User: The target is an OB-fold nucleic acid binding protein of the tRNA/helicase type from Methanococcus maripaludis, or possibly one domain of it. Its sequence is: MYNLQKIGEIDQSLIENKIAIIGTVIGLENDENYDKLEIEDASGKIIISKDKSVKLTTGSRILAFGTLKITPKGLIIFSEAIVDISESSPKLLGKFMEKIKNYEI

The starting binder is a nanobody: QVQLQESGGGLVQAGGSLRLSCAASGRTDIVDLFGWFRKAPGKEREFVAAIDRGNGRTYYADSVKGRFAFSRDNAKNTVYLQMNSLKPEDTAVYYCVAIRPLRGSGNVGDLENYWGQGTQVTVSS

Folding the sequences together gives this model.
Amino acid sequence: MYNLQKIGEIDQSLIENKIAIIGTVIGLENDENYDKLEIEDASGKIIISKDKSVKLTTGSRILAFGTLKITPKGLIIFSEAIVDISESSPKLLGKFMEKIKNYEI
Amino acid sequence: QVQLQESGGGLVQAGGSLRLSCAASGRTDIVDLFGWFRKAPGKEREFVAAIDRGNGRTYYADSVKGRFAFSRDNAKNTVYLQMNSLKPEDTAVYYCVAIRPLRGSGNVGDLENYWGQGTQVTVSS
């Protein structure tokens, strides 16, 4: 079960917790093992790692599920699932929202 | 503004144990976490363990859970890593790190880190 977080509310207290974020891809960096995405919402910015098989571009709006990890480069979300919600897929998005423990309207 | 001095590394057979120490000095009051990272040949530096300075909660990489134990002596500004059941894949330079998350930077995960010089751990088969 993942807790939905505003990016600006993420800090060291959430290390090793399962979290979900919604935001816009504002940067991409390709790496040998994993690619990295810079994701922004109204409250802040954070880096997430993604599997190379996941294809995204800057400007995509995403829902990401992952675990917050401490790394030499900072607190990073290691993604476990990423949903591109730019074009809305209510059925697919509804399925992923079932994984969010603290979602509130 | 934080200085770190590691000690306790060395050569040990697989299955053996080592205890690493890290003495901190300077502005340790601004540090949120103390951590251990390691760098193995051909690999990127990776997280090993951390302790929250305020509440004492510990965090471990999956590869070391159950084998390594993090502890501290706040009176001496010293942290320790007890490493048990050592394996050849634990061979690396181990770095003590004083970690301060940057508040208000815009990038929530940004950290200001103060690194020690590193201590070599070698686990022979």

Where does it sit on the target?

Reply: The site includes target I7, G8 and Q12 in helices, K45, I70, T71 and L75 in strands, and I10, I15, P72 and G74 in loops. The nanobody covers it mainly with CDR3 and framework residues. Numbering is sequential along each chain and follows no antibody scheme. All structures and outcomes here come from computation, not experiment.

User: Would V108P in the binder tighten or loosen its grip?

Reply: Loosen it, the prediction says. V108 in CDR3 rests against target I7, G8 and I10 and forms a backbone hydrogen bond with K45. Proline has no backbone NH, which may spoil that pairing, but the variant has no reliable pose to confirm it. The start remains the running best.

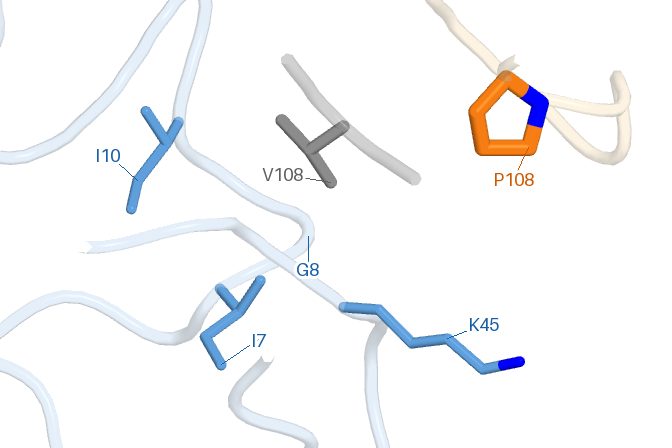
V108P is laid onto the earlier design's pose, with the old side chain gray, the new one orange, and target I7, G8, I10 and K45 blue. The close-ups each come from a single predicted structure, whose polar contacts are dashed; a bond that most other predictions lack is treated as absent in the text.

User: Is L111W a gain, a loss or neutral for binding?

Reply: A predicted loss. L111 in CDR3 nestles against target G74 and L75. Tryptophan may be too bulky for that spot, though its placement is uncertain.

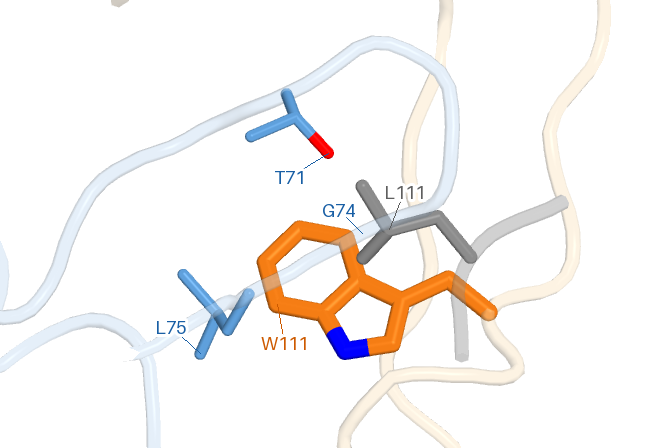
L111W is shown with target T71, G74 and L75.

User: Does T28I disrupt association with the target?

Reply: Yes, association is predicted to suffer. T28 in CDR1 has no consistent contact with the target, and the variant cannot be placed with confidence, so contacts do not explain this result.

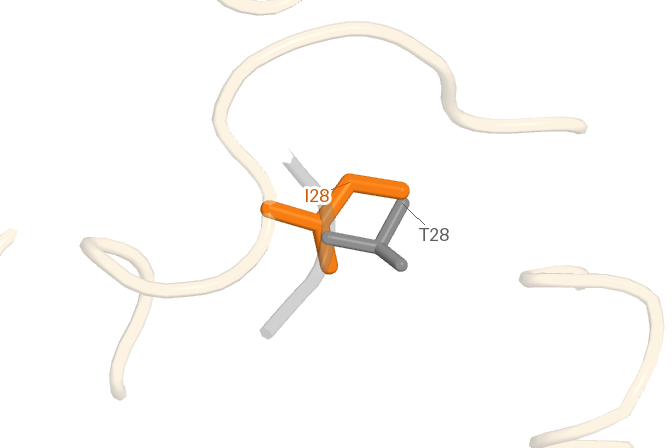
T28I is shown with no target residue close enough to draw.

User: Would D32E bind more weakly than the running best, or more strongly?

Reply: More weakly, by prediction. D32 in CDR1 only grazes target Q12. Glutamate keeps the charge, so its extra length may be at fault, but there is no dependable pose to check.

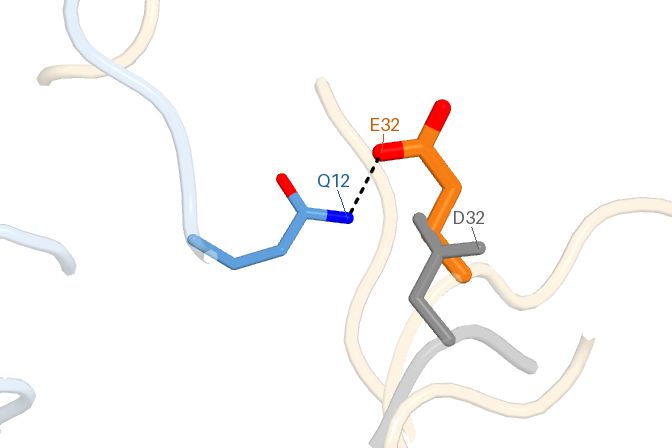
D32E is shown with target Q12.

User: Should I expect G109M to leave binding intact, or change it?

Reply: Expect a change for the worse. G109 in CDR3 hydrogen-bonds to target L75, backbone to backbone. The variant's pose is unresolved, but adding a side chain could block the close approach that glycine allows.

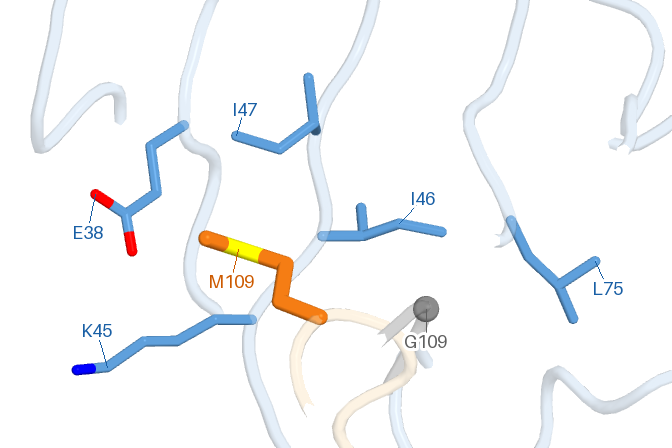
G109M is shown with target E38, K45, I46, I47 and L75.

User: What does G106E do to affinity?

Reply: It reduces predicted affinity. G106 in CDR3 shares a backbone hydrogen bond with target K45. Glutamate might seem a good partner for that lysine, but no trustworthy pose emerges. The loop may need glycine's flexibility.

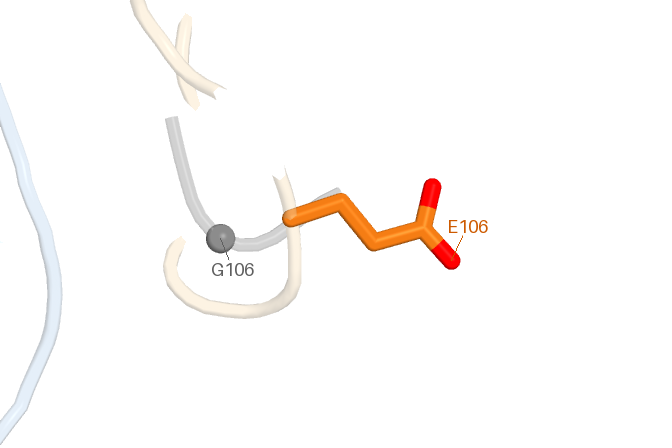
G106E is shown with no target residue near enough to draw.

User: Would V108S tighten or loosen the grip?

Reply: Loosen it, as modelled. Serine is small and polar, so it probably cannot replace valine's hydrophobic contact with target I7 and I10. Its own contacts are uncertain.

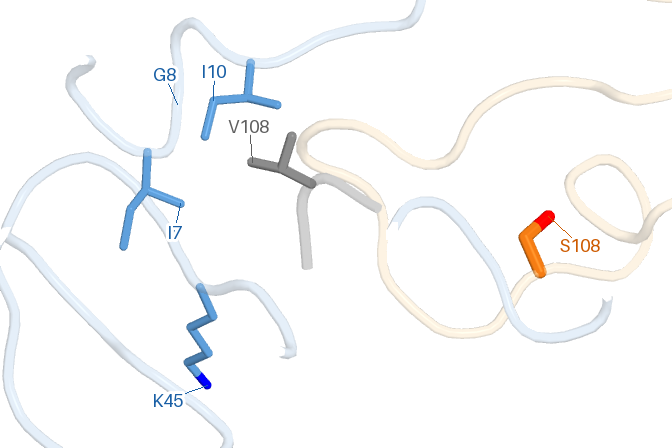
V108S is laid onto the earlier pose beside target I7, G8, I10 and K45.

User: How would you label N107E: gain, loss or neutral?

Reply: A computed loss. N107 in CDR3 lies against target K45. Glutamate could in principle form a salt bridge there, yet the variant finds no convincing pose. A nearby opposite charge is no guarantee of benefit.

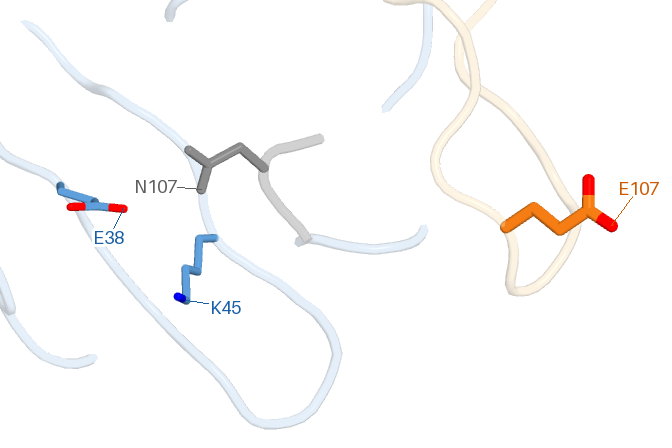
N107E is laid onto the earlier pose beside target E38 and K45.

User: Does V108R disrupt association?

Reply: Yes, in the prediction it does. A long, charged side chain is probably a poor match for target I7 and I10, where the compact valine sits. Where the arginine would go is unclear.

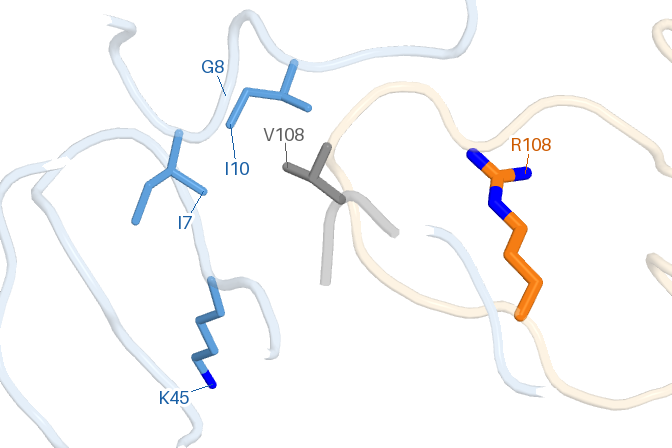
V108R is laid onto the earlier pose beside target I7, G8, I10 and K45.

User: Would R103N be a weaker or stronger binder than the running best?

Reply: Weaker, according to the model. R103 in CDR3 only brushes target Q12, and the asparagine variant has no settled pose. So faint a contact does not account for the loss.

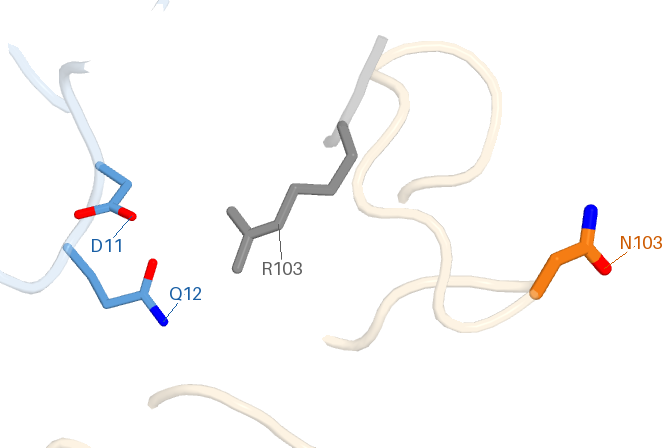
R103N is laid onto the earlier pose beside target D11 and Q12.

User: Does Y59T leave binding intact, or change it?

Reply: It changes predicted binding for the worse. Y59 in CDR2 leans on target I15. The much shorter threonine may fail to reach it, although the variant's geometry is in doubt.

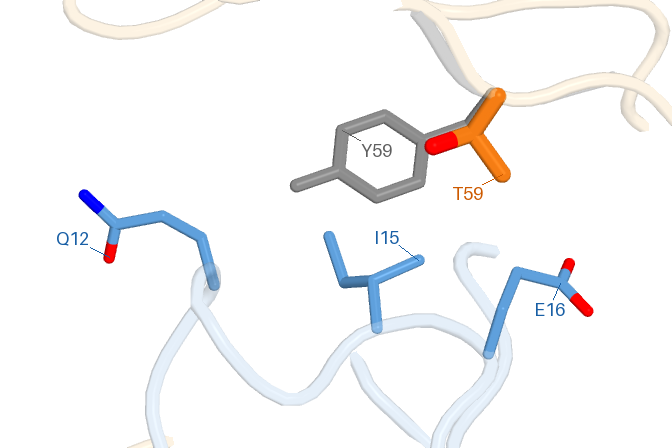
Y59T is laid onto the earlier pose beside target Q12, I15 and E16.

User: What happens to affinity with G106W?

Reply: It is expected to fall. No reliable pose shows whether the backbone bond to target K45 survives. Since both an acidic and an aromatic replacement fare worse, the loop may depend on a shape that glycine adopts easily.

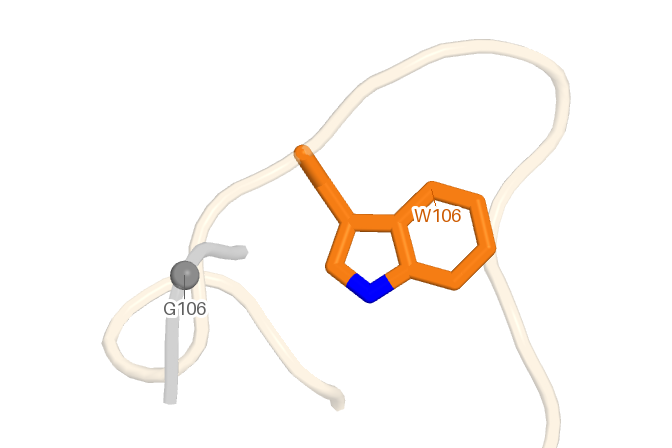
G106W is laid onto the earlier pose, with no target residue close enough to draw.

User: Would D52L tighten or loosen the hold on the target?

Reply: Loosen it, the model suggests. D52 in CDR2 makes only glancing contact with target Q12. Leucine's side chain cannot hydrogen-bond to glutamine, which might matter, but without a firm pose that is tentative.

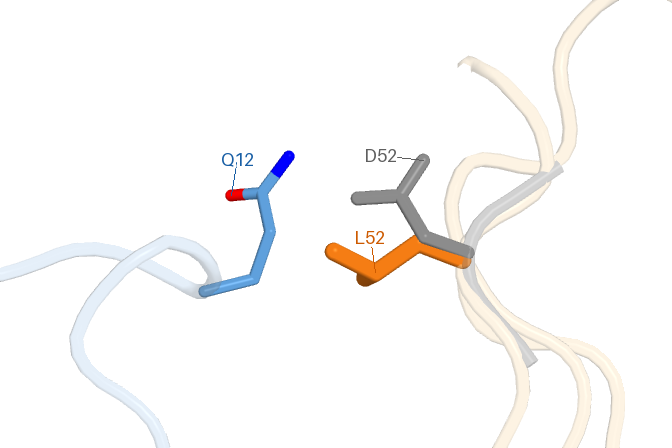
D52L is laid onto the earlier pose beside target Q12.

User: Does V108T count as a gain, a loss or neutral?

Reply: A loss in predicted binding, with no clear pose. Threonine has nearly valine's shape, with a hydroxyl replacing a methyl. That suggests the patch around target I7 and I10 needs nonpolar character as well as fit.

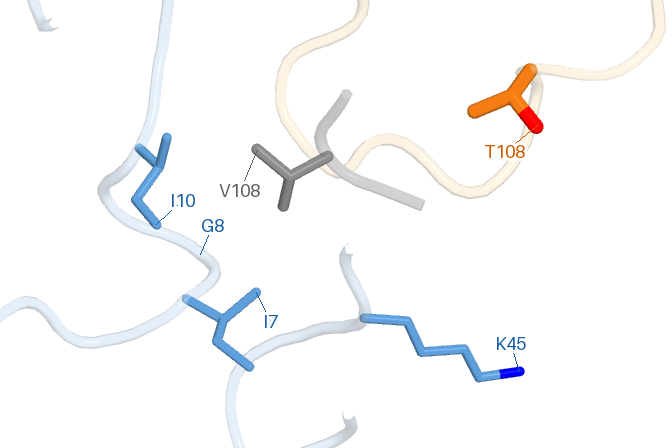
V108T is laid onto the earlier pose beside target I7, G8, I10 and K45.

User: Does R57M disrupt the binder's association?

Reply: Yes, computed association weakens, so the running best is still the starting design. R57 in CDR2 skims target S13, I15 and N17. Methionine gives up the charge and hydrogen-bond donors, but those light contacts and an uncertain pose leave the cause open.

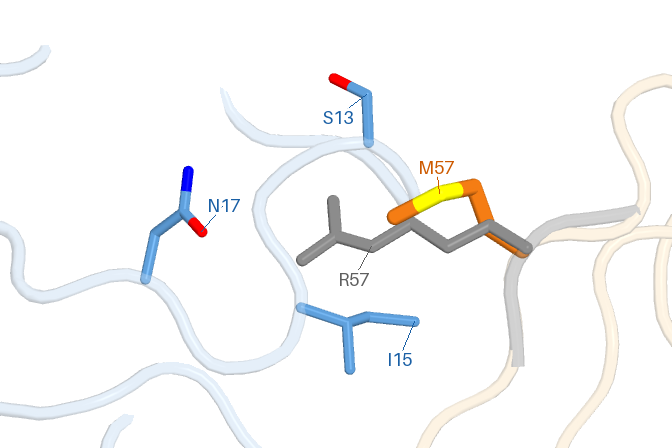
R57M is laid onto the earlier pose beside target S13, I15 and N17.

User: Would P101R bind more weakly than the running best, or more strongly?

Reply: Far more strongly, by prediction. P101 in CDR3 hardly reaches target Q12, whereas R101 hydrogen-bonds to the backbone of target I10 and lies against D11. Binder V108 also gains contact with target I46.

Arginine's reach and positive charge plausibly suit this loop, with its aspartate and accessible backbone. Removing proline may also let CDR3 settle differently. The mutation is carried forward in the new running best.

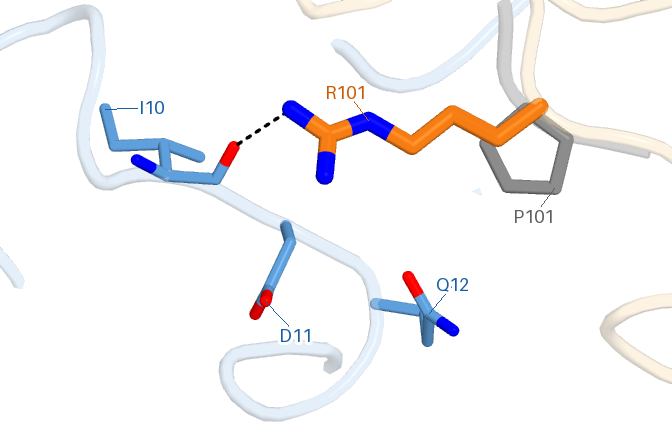
P101R is shown with target I10, D11 and Q12.

User: With P101R in place, should I expect V108P to leave binding intact, or change it?

Reply: Expect a large change for the worse. In the running best, V108 touches target I7 and I46 and keeps its backbone bond with K45. With proline, the complex cannot be modelled confidently. As in the earlier trial, the rigid ring and missing NH may upset the backbone pairing, and R101 does not compensate. Valine stays.

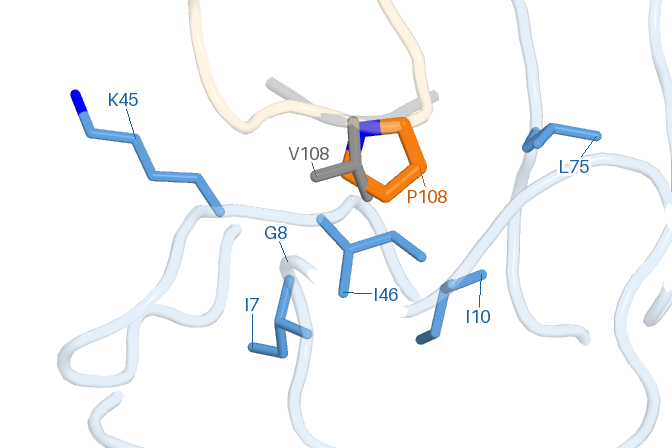
V108P is shown with target I7, G8, I10, K45, I46 and L75.

User: What does N113F do to the running best's affinity?

Reply: It raises predicted affinity. N113 in CDR3 hydrogen-bonds to the backbone of target P72, while F113 instead lies against T71 and P72. Aromatic rings often pair well with proline, which may explain the gain.

Elsewhere, binder R45 loses contact with target P72, and binder R57 and R101 lose their hydrogen bonds to the backbones of target S13 and I10, respectively. Even so, this variant becomes the running best.

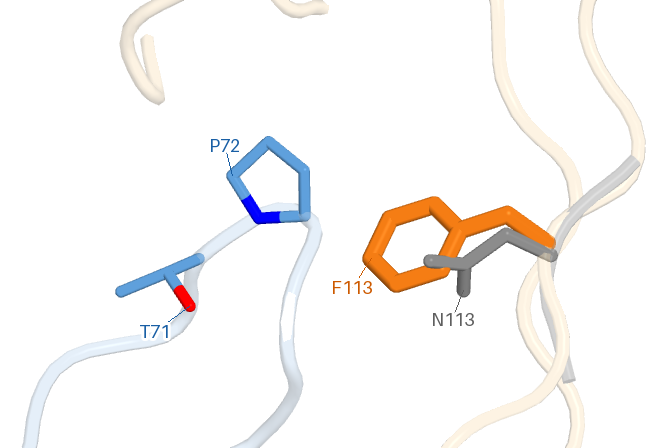
N113F is shown with target T71 and P72.

User: Which design is best overall?

Reply: The one carrying P101R and N113F. It is predicted to bind far better than the start, and its interface is modelled with confidence. Its sequence is: QVQLQESGGGLVQAGGSLRLSCAASGRTDIVDLFGWFRKAPGKEREFVAAIDRGNGRTYYADSVKGRFAFSRDNAKNTVYLQMNSLKPEDTAVYYCVAIRRLRGSGNVGDLEFYWGQGTQVTVSS

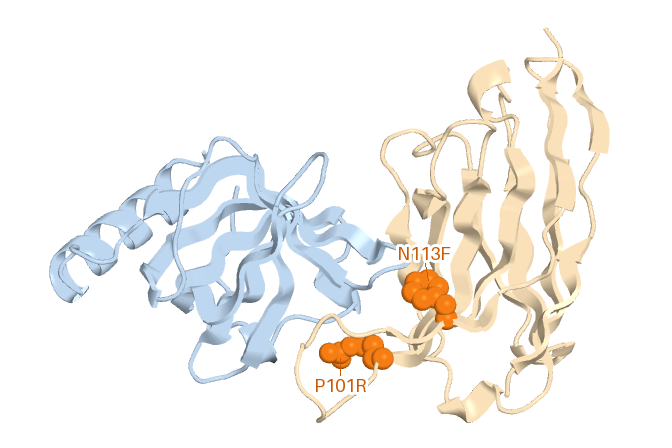
The whole final complex shows the target in pale blue, the binder in pale orange, and the P101R and N113F side chains as orange spheres.

User: What does this target want from a binder?

Reply: The predictions favor a CDR3 that pairs with the target's backbone, binder V108 with K45 and binder G109 with L75, supported by nonpolar side chains. V108 fits against target I7 and I46, N107 also meets I46, and L111 covers target I70, G74 and L75. They also favor arginine at binder position 101, beside target D11, and phenylalanine at 113, over target T71 and P72.

Around CDR3, the binder's framework aromatics F37, F47 and W115 together cover target I15 and I70 through P72, though no trial tests them. Binder L33 touches target Q12, D52 hydrogen-bonds to it, and Y59 bonds to its backbone while resting on target S13 and I15.

The predictions argue against proline, polar or charged residues at binder position 108, large side chains in place of G106 or G109, glutamate at 107, tryptophan at 111, leucine at 52 and threonine at 59. Even lightly engaged positions call for caution, since the mutations tried at 28, 32, 57 and 103 also lower predicted binding. Most of these losses are seen only in the starting design, and none has a reliable pose, so the reasons for them remain inferences.